The target was an acylphosphatase from the PVC group of bacteria, possibly a single domain of the protein.

Target sequence: MKLCRSAVNRYKHEMVSEEMKRLHIVFSGRVQGVGFRYAICQIAEPFDVTGFVRNLWDGDVEIVAEGAQQVLADFLIAVRDSRLARYVTGEQLSWGSAAGEYNEFGIAY

Starting nanobody, numbered sequentially along the chain: QVQLVESGGGLVQAGGSLRLSCAASGSVSSSDSMGWYRQAPGKQRELVAAINGRGSTWYADSVKGRFTLSRDNAKNTVYLQMNSLKPEDTAVYYCNVLAYSKYWGQGTQVTVSS

Predicted starting complex, target first:
Amino acid sequence: MKLCRSAVNRYKHEMVSEEMKRLHIVFSGRVQGVGFRYAICQIAEPFDVTGFVRNLWDGDVEIVAEGAQQVLADFLIAVRDSRLARYVTGEQLSWGSAAGEYNEFGIAY
Amino acid sequence: QVQLVESGGGLVQAGGSLRLSCAASGSVSSSDSMGWYRQAPGKQRELVAAINGRGSTWYADSVKGRFTLSRDNAKNTVYLQMNSLKPEDTAVYYCNVLAYSKYWGQGTQVTVSS
């Protein structure tokens, strides 16, 4: 197999060069006043993501997260597999390129 | 490029325990978040546990309280302790680097008999 250890370092740019993405999520439902934002921050901790979660004036919760595409996809799975799912009646998702705007993940207002 | 070698799988009876190991080599740093995935026949691969470089962990609800993920950065190895195993835990288990999950090892088979 050509993927032995002596050849691995010449292909590392494919791993390191994976483009940073931005995931934008708006959750609808009974998502404010139930500890939703705190739980999102706890879920985000083991993932290498930056961004924020905040309440919107219309009762929805907004998440913006930046990171590698697969990390963001796994973060979203973790959110959907959490106890928060019982509060959610709708979600809107969009993907984009990361702007590099954040250095941590936290609650915004 | 990353190489991942999973080990520690086997056949156990329900209620039993197994400890999986994942040795990572190549372009992997101790600050990279690592995860364990599983794939049962005919199903999509699912993330079951993740750990960041600081040791913070996440677990899927289906395994929470039964599985414990830890890492040994000196050996570039992560471990999944699986207790109270159930037949529905039967799958091939894979580890990967969360940021670079395009490359997969052979996995390790876990079979839990009732």

All structures and binding effects described here were predicted by computer, not measured.

## Variant 1: S56E

S56, in the binder's CDR2, only grazed the target's E45 and P46. With S56E, predicted binding went down, and the starting design was kept. No reliable pose emerged, but a glutamate here would probably be repelled by E45.

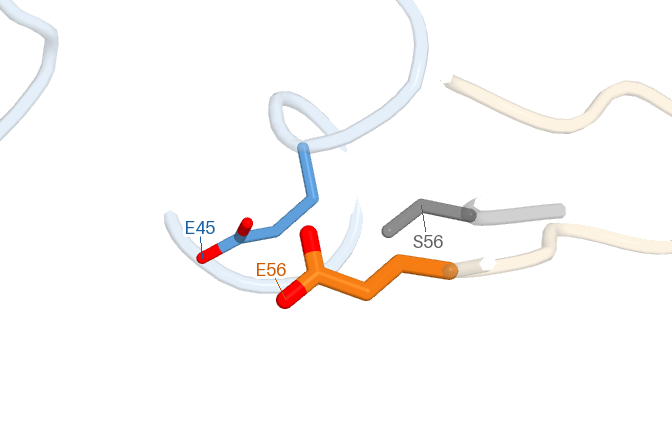
S56E beside the target's E45, with the old side chain in gray, the new one in orange and target residues in blue. In every panel, a dashed line is a polar contact in that particular model; the text counts only contacts that most of the models share.

## Variant 2: S33A

S33, in CDR1, hydrogen-bonded to the target's D48 and to the backbone of P46. What S33A did to predicted binding was weaken it. The variant could not be placed with confidence, probably because alanine lacks the hydroxyl that anchored CDR1 to this target loop.

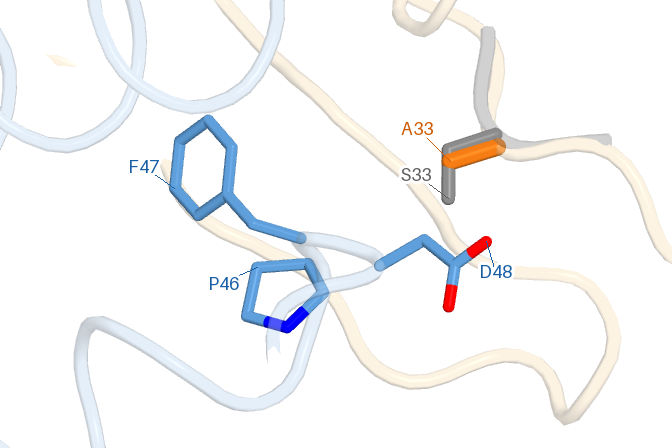
S33A with the target's P46, F47 and D48.

## Variant 3: R54G

R54, in CDR2, had no lasting contact with the target. Versus the best design so far, the R54G variant was predicted to be the weaker binder. Its pose was uncertain, and no lost contact explained the result.

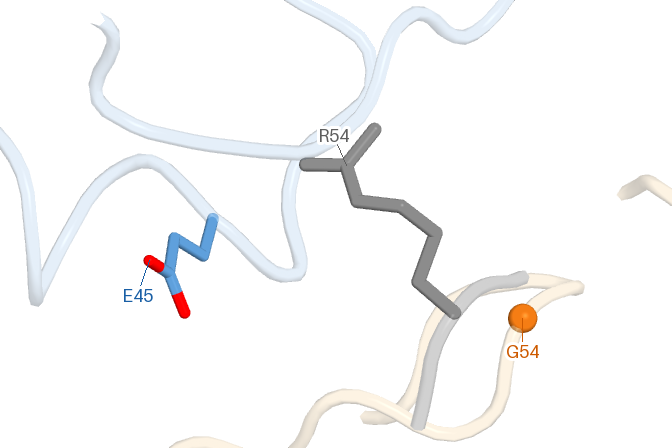
R54G and the target's E45.

## Variant 4: R54N

The same arginine, with no steady partner on the target, became a neutral polar residue. With R54N, computed binding fell, again without a dependable pose. Both replacements removed a positive charge, so long-range attraction to this acidic patch may have mattered, although the contacts did not show it.

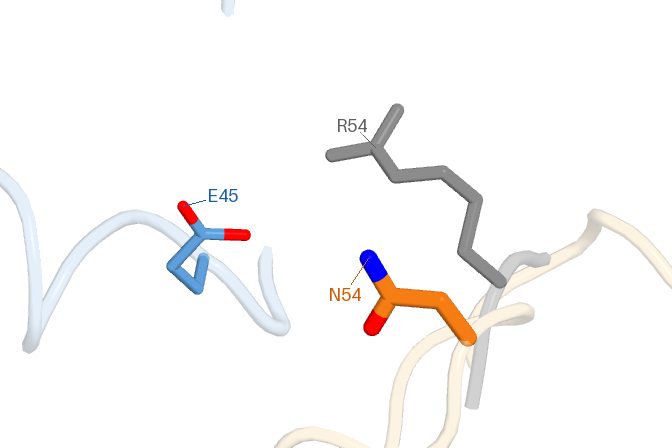
R54N and the target's E45.

## Variant 5: A99P/Y100R

In CDR3, A99 brushed the target's E18, A68 and V71, while Y100 brushed E18. A99P/Y100R weakened predicted binding and left the pose unresolved. Proline may have constrained the loop unfavorably, but this variant could not separate the two mutations.

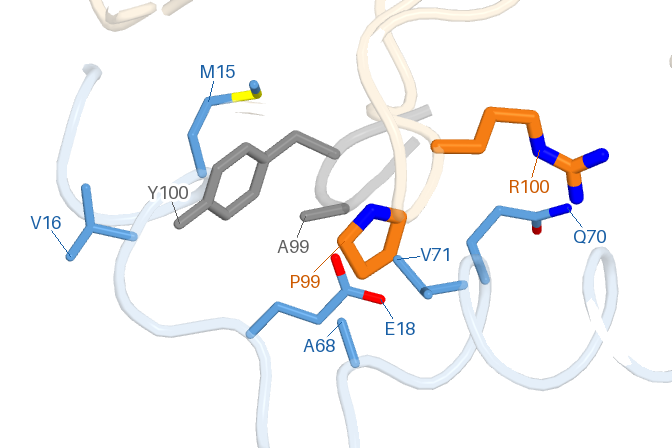
A99P/Y100R laid onto the earlier pose, near the target's E18, A68 and V71.

## Variant 6: Y100V/Y103L

Y100 lay just within reach of the target's E18, and Y103, also in CDR3, had no stable contact with the target. Against the best design so far, Y100V/Y103L was predicted to be the weaker binder. No convincing pose was found. The tyrosines may have supported the loop's shape, since their sparse target contacts explained little.

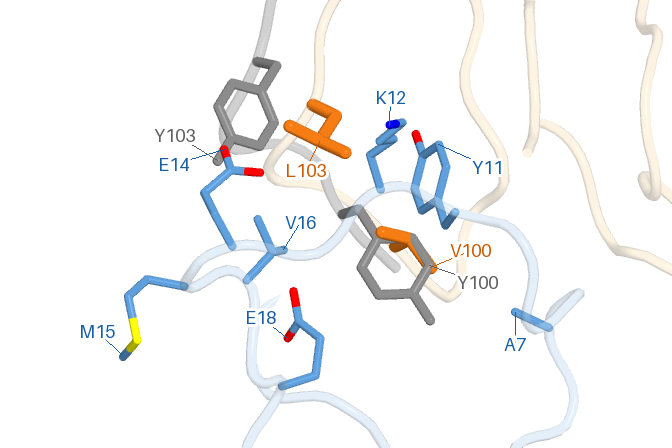
Y100V/Y103L with the target's Y11, M15, V16 and E18.

## Variant 7: D32V

D32, in CDR1, made only glancing contact with the target's D48. With D32V, predicted binding went down and the pose became uncertain. Removing an acid near another acid might have seemed helpful, and the contacts did not explain the loss. Valine, which branches close to the backbone, may have suited the loop poorly.

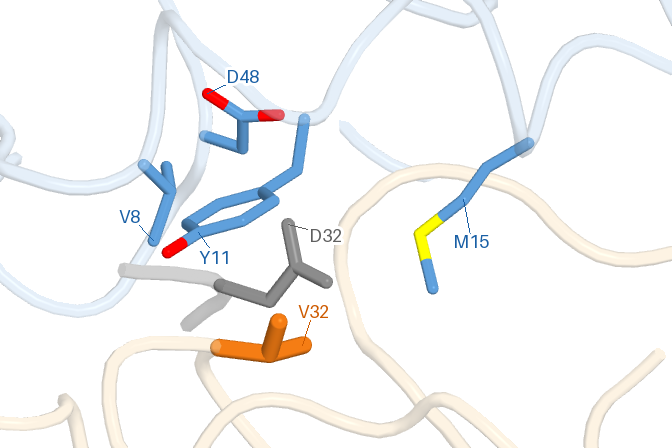
D32V with the target's Y11, M15 and D48.

## Variant 8: W58Y

W58, in CDR2, rested against the target's P46, F47 and A78. What W58Y did to predicted binding was strengthen it greatly, making this the best design so far.

Tyrosine covered the same residues, but the pose shifted. The binder's framework residue Y37 gained a hydrogen bond and packing with the target's Q70, while the binder's R54 came near the like-charged R5 of the target. The binder's D61 lost a backbone hydrogen bond to the target's D81. The smaller ring probably preserved the hydrophobic contact while letting the whole nanobody settle differently.

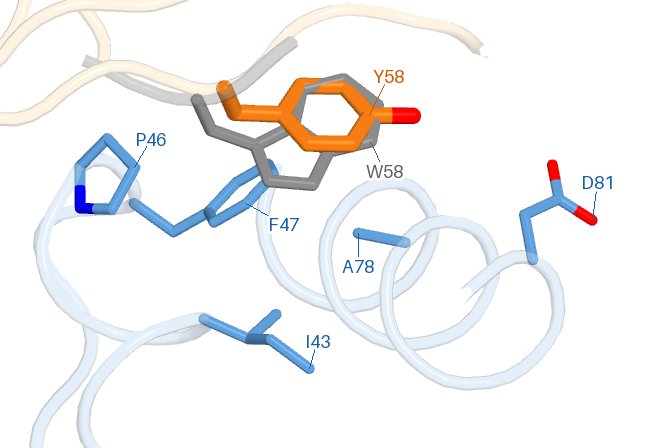
W58Y with the target's P46, F47, A78 and D81.

## Variant 9: D32R/S33R

In the Y58 design, the binder's D32 sat near the like charge of the target's D48, and S33 hydrogen-bonded to D48 and the P46 backbone. Versus that design, D32R/S33R was predicted to be a far weaker binder, with no trustworthy pose. Arginines would complement D48 in charge, but their bulk probably disrupted the close fit around position 33.

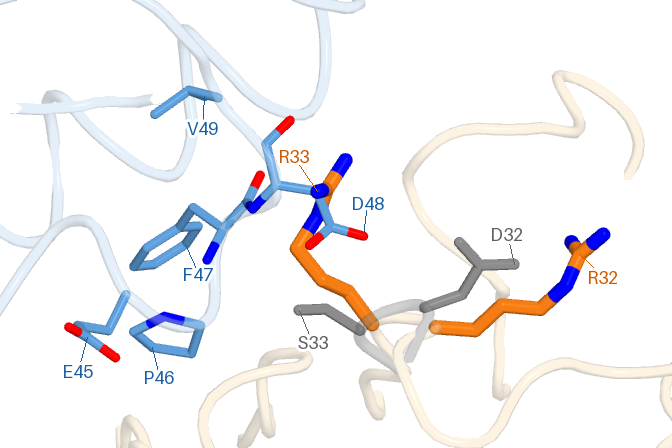
D32R/S33R laid onto the earlier pose, by the target's E45, P46 and D48.

## Variant 10: A99P

The binder's A99 now lightly touched the target's E18 and D48. With A99P alone, predicted binding dropped sharply and no firm pose remained. Proline removes the backbone NH and restricts backbone angles, which CDR3 may not have tolerated here. It could therefore also have accounted for the loss with A99P/Y100R.

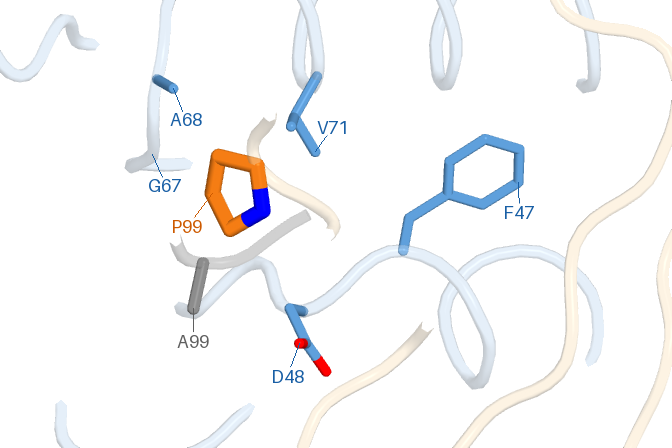
A99P laid onto the earlier pose, near the target's D48, A68 and V71.

## Variant 11: S33T

The binder's S33 held the target's P46 backbone by hydrogen bonding, and held D48 through both backbone and side chain. S33T greatly weakened predicted binding and gave no reliable pose. Threonine keeps the hydroxyl, so its extra methyl probably crowded the site or turned that hydroxyl away from its partners.

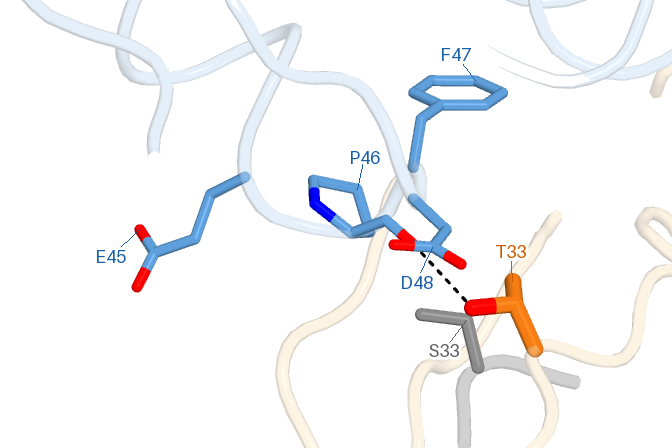
S33T with the target's P46, F47 and D48.

## Variant 12: A99N

The binder's A99 offered only a methyl group at the fringe of the target's E18 and D48. Versus the best design so far, A99N was predicted to be the stronger binder, and it was carried forward with Y58.

N99 packed against D48, and the binder's R54 was no longer close to the target's R5. A longer, neutral polar side chain probably suited the acidic surface without restricting the backbone as proline would. Relief of the arginine repulsion may also have helped.

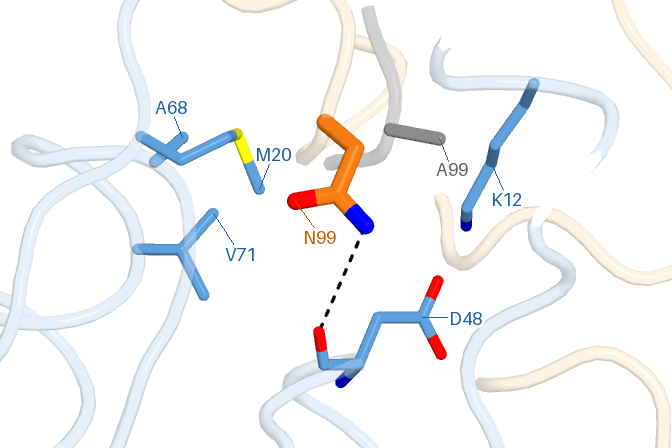
A99N with the target's D48, A68 and V71.

## Variant 13: L98P/Y100R

In CDR3, L98 packed against the target's F47 and V71, and Y100 skimmed E18. With L98P/Y100R, predicted binding went up, and both mutations joined Y58 and N99 in the best design so far.

P98 lay against the target's Q70 and V71, whereas R100 only grazed S17 and E18. The binder's Y37 and N96 lost their contacts with Q70. Proline may have set the loop against the target helix, and arginine may have been drawn toward E18, but neither mutation could be credited alone.

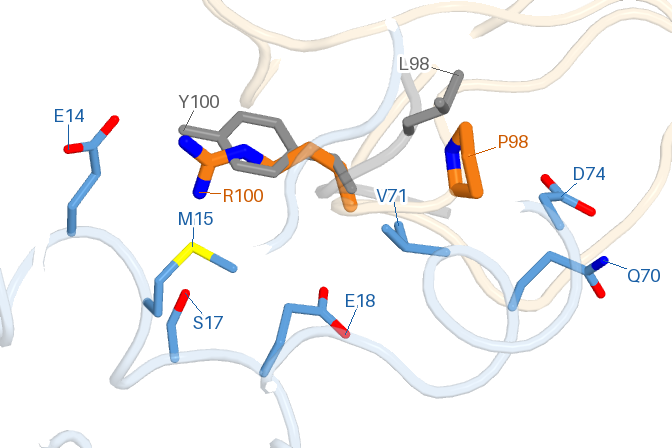
L98P/Y100R with the target's S17, E18, Q70 and V71.

## Variant 14: T57I/Y58I

In CDR2, T57 was at the edge of the target's P46, and Y58 covered P46, F47 and A78. What T57I/Y58I did to predicted binding was weaken it severely, leaving no credible pose. Loss of the flat aromatic ring was a likely cause, although T57I may have contributed.

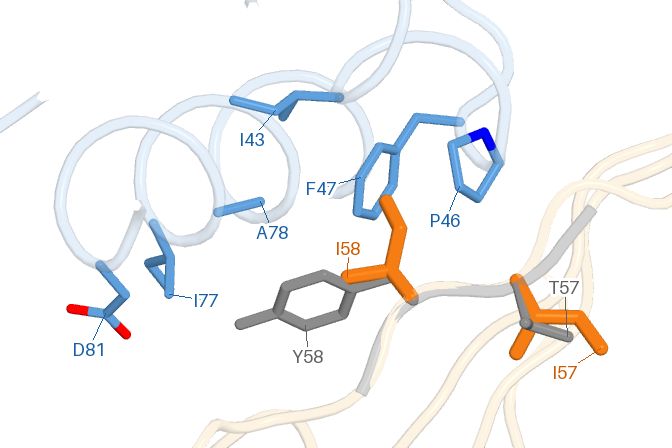
T57I/Y58I laid onto the earlier pose, by the target's P46, F47 and A78.

## Variant 15: Y58W/R100Y

This pair restored two starting residues, replacing Y58 on the target's P46, F47 and A78, and R100 at the margin of S17 and E18. Versus the best design so far, Y58W/R100Y was predicted to be the weaker binder.

W58 additionally reached the target's D81, Y100 packed on V16, and the binder's S56 packed on P46. The binder's D61 regained its backbone hydrogen bond to D81, bringing those acids together, while D32 moved away from the target's D48. Meanwhile, S33 lost its bond to the P46 backbone and N99 lost its packing on D48. Tryptophan may have pulled the binder away from these anchors, consistent with the W58Y result, though R100Y could have shared the cost.

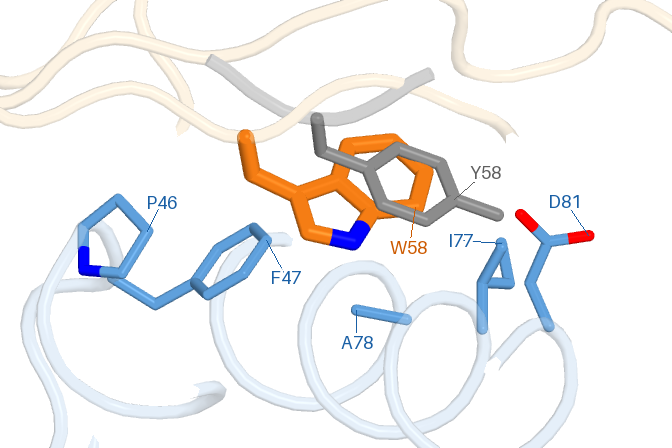
Y58W with the target's P46, F47, A78 and D81.

## Variant 16: N52S

N52, in CDR2, hydrogen-bonded to the target's E45 backbone and packed against P46. With N52S, predicted binding fell steeply and the pose was undetermined. Serine was probably too short to supply both contacts.

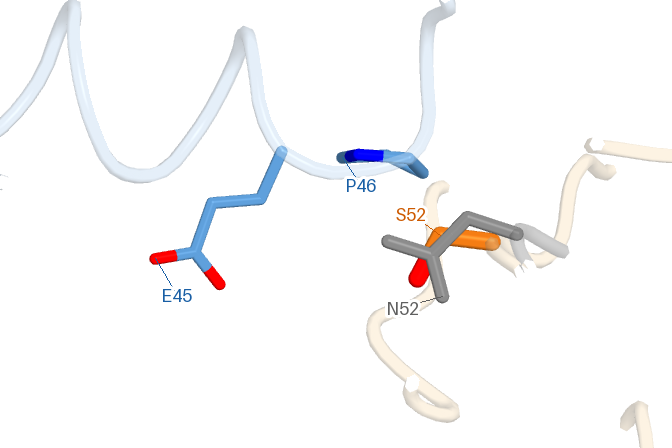
N52S with the target's E45 and P46.

## Variant 17: I51S

I51, in CDR2, had only marginal contact with the target's P46. I51S greatly weakened predicted binding. S51 still grazed P46. The binder's Y58 and N99 gained hydrogen bonds to the target's D81 and D48, respectively, while S56 lost one to E45. These changes hardly explained so large a drop. Position 51 usually faces the nanobody core, so serine may have undermined the support for CDR2.

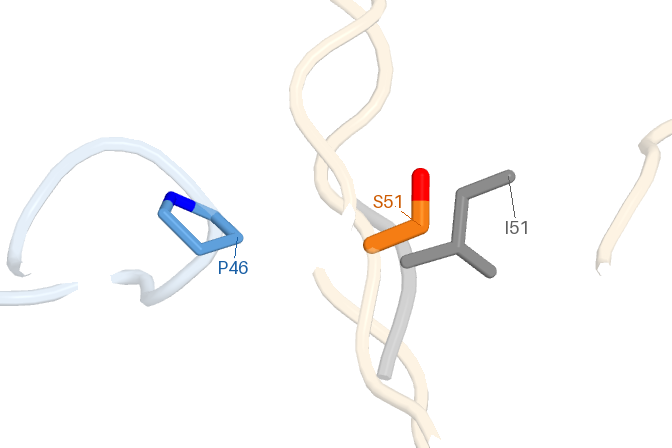
I51S and the target's P46.

## Variant 18: S33R

The binder's S33 still hydrogen-bonded to the target's P46 backbone and D48. Against the best design so far, S33R was predicted to be a far weaker binder, and it had no secure pose. Arginine here was thus harmful even without D32R. Together with alanine and threonine, it suggested a tight site that needed a small, precisely placed hydroxyl.

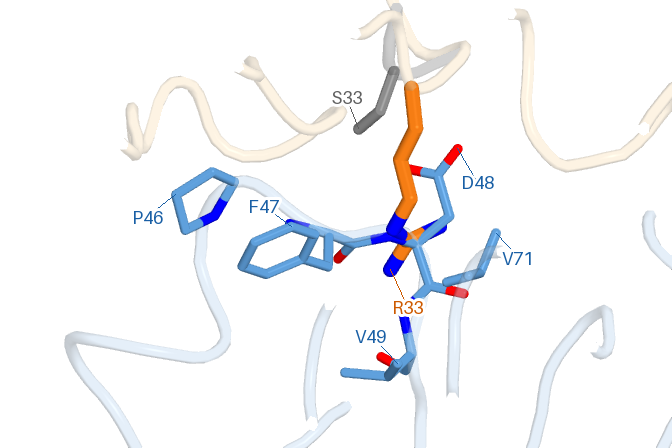
S33R laid onto the earlier pose, against the target's P46, F47 and D48.

## Variant 19: S56R

The binder's S56 now hydrogen-bonded to the target's E45. With S56R, predicted binding stayed about the same, so serine was retained. R56 packed against E45 and formed a salt bridge with it. This probably just traded one polar contact for another, with the cost of ordering a long side chain offsetting any gain.

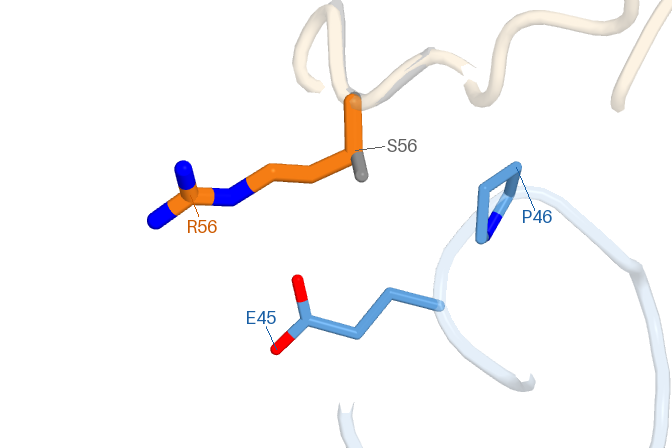
S56R with the target's E45 and P46.

## What the predictions favor

The best design overall carried W58Y/L98P/A99N/Y100R. It had a confidently modelled interface and was predicted to bind far better than the starting nanobody.

Final sequence: QVQLVESGGGLVQAGGSLRLSCAASGSVSSSDSMGWYRQAPGKQRELVAAINGRGSTYYADSVKGRFTLSRDNAKNTVYLQMNSLKPEDTAVYYCNVPNRSKYWGQGTQVTVSS

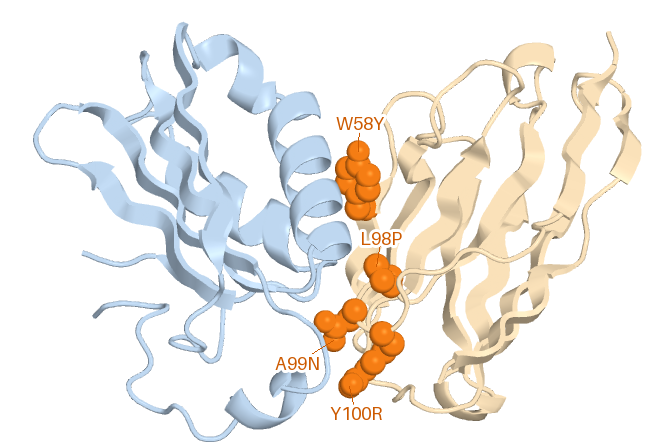
The final complex, with the target in pale blue, the binder in pale orange and side chains that differ from the start as orange spheres.

The predictions favored a binder that gripped the target's E45–D48 loop and the neighboring helix. On the loop, they preferred serine at binder position 33 for hydrogen bonds to P46 and D48, asparagine at 52 for the E45 backbone, and a neutral polar asparagine at 99 against D48. Position 56 accepted serine or arginine opposite E45.

For the hydrophobic patch of target residues P46, F47 and A78, they favored an aromatic ring at binder position 58, with tyrosine ahead of tryptophan. The binder's L47 and A50 added nonpolar packing on F47, and Y37 hydrogen-bonded to the target's D74, though these positions were never varied. P98, lying on the target's Q70 and V71, was favored in combination with R100.

The predictions argued against replacing the binder's S33, shortening N52, or placing an acid at 56 or proline at 99. They also favored keeping D32, I51 and R54, despite their lack of any clear attractive contact with the target.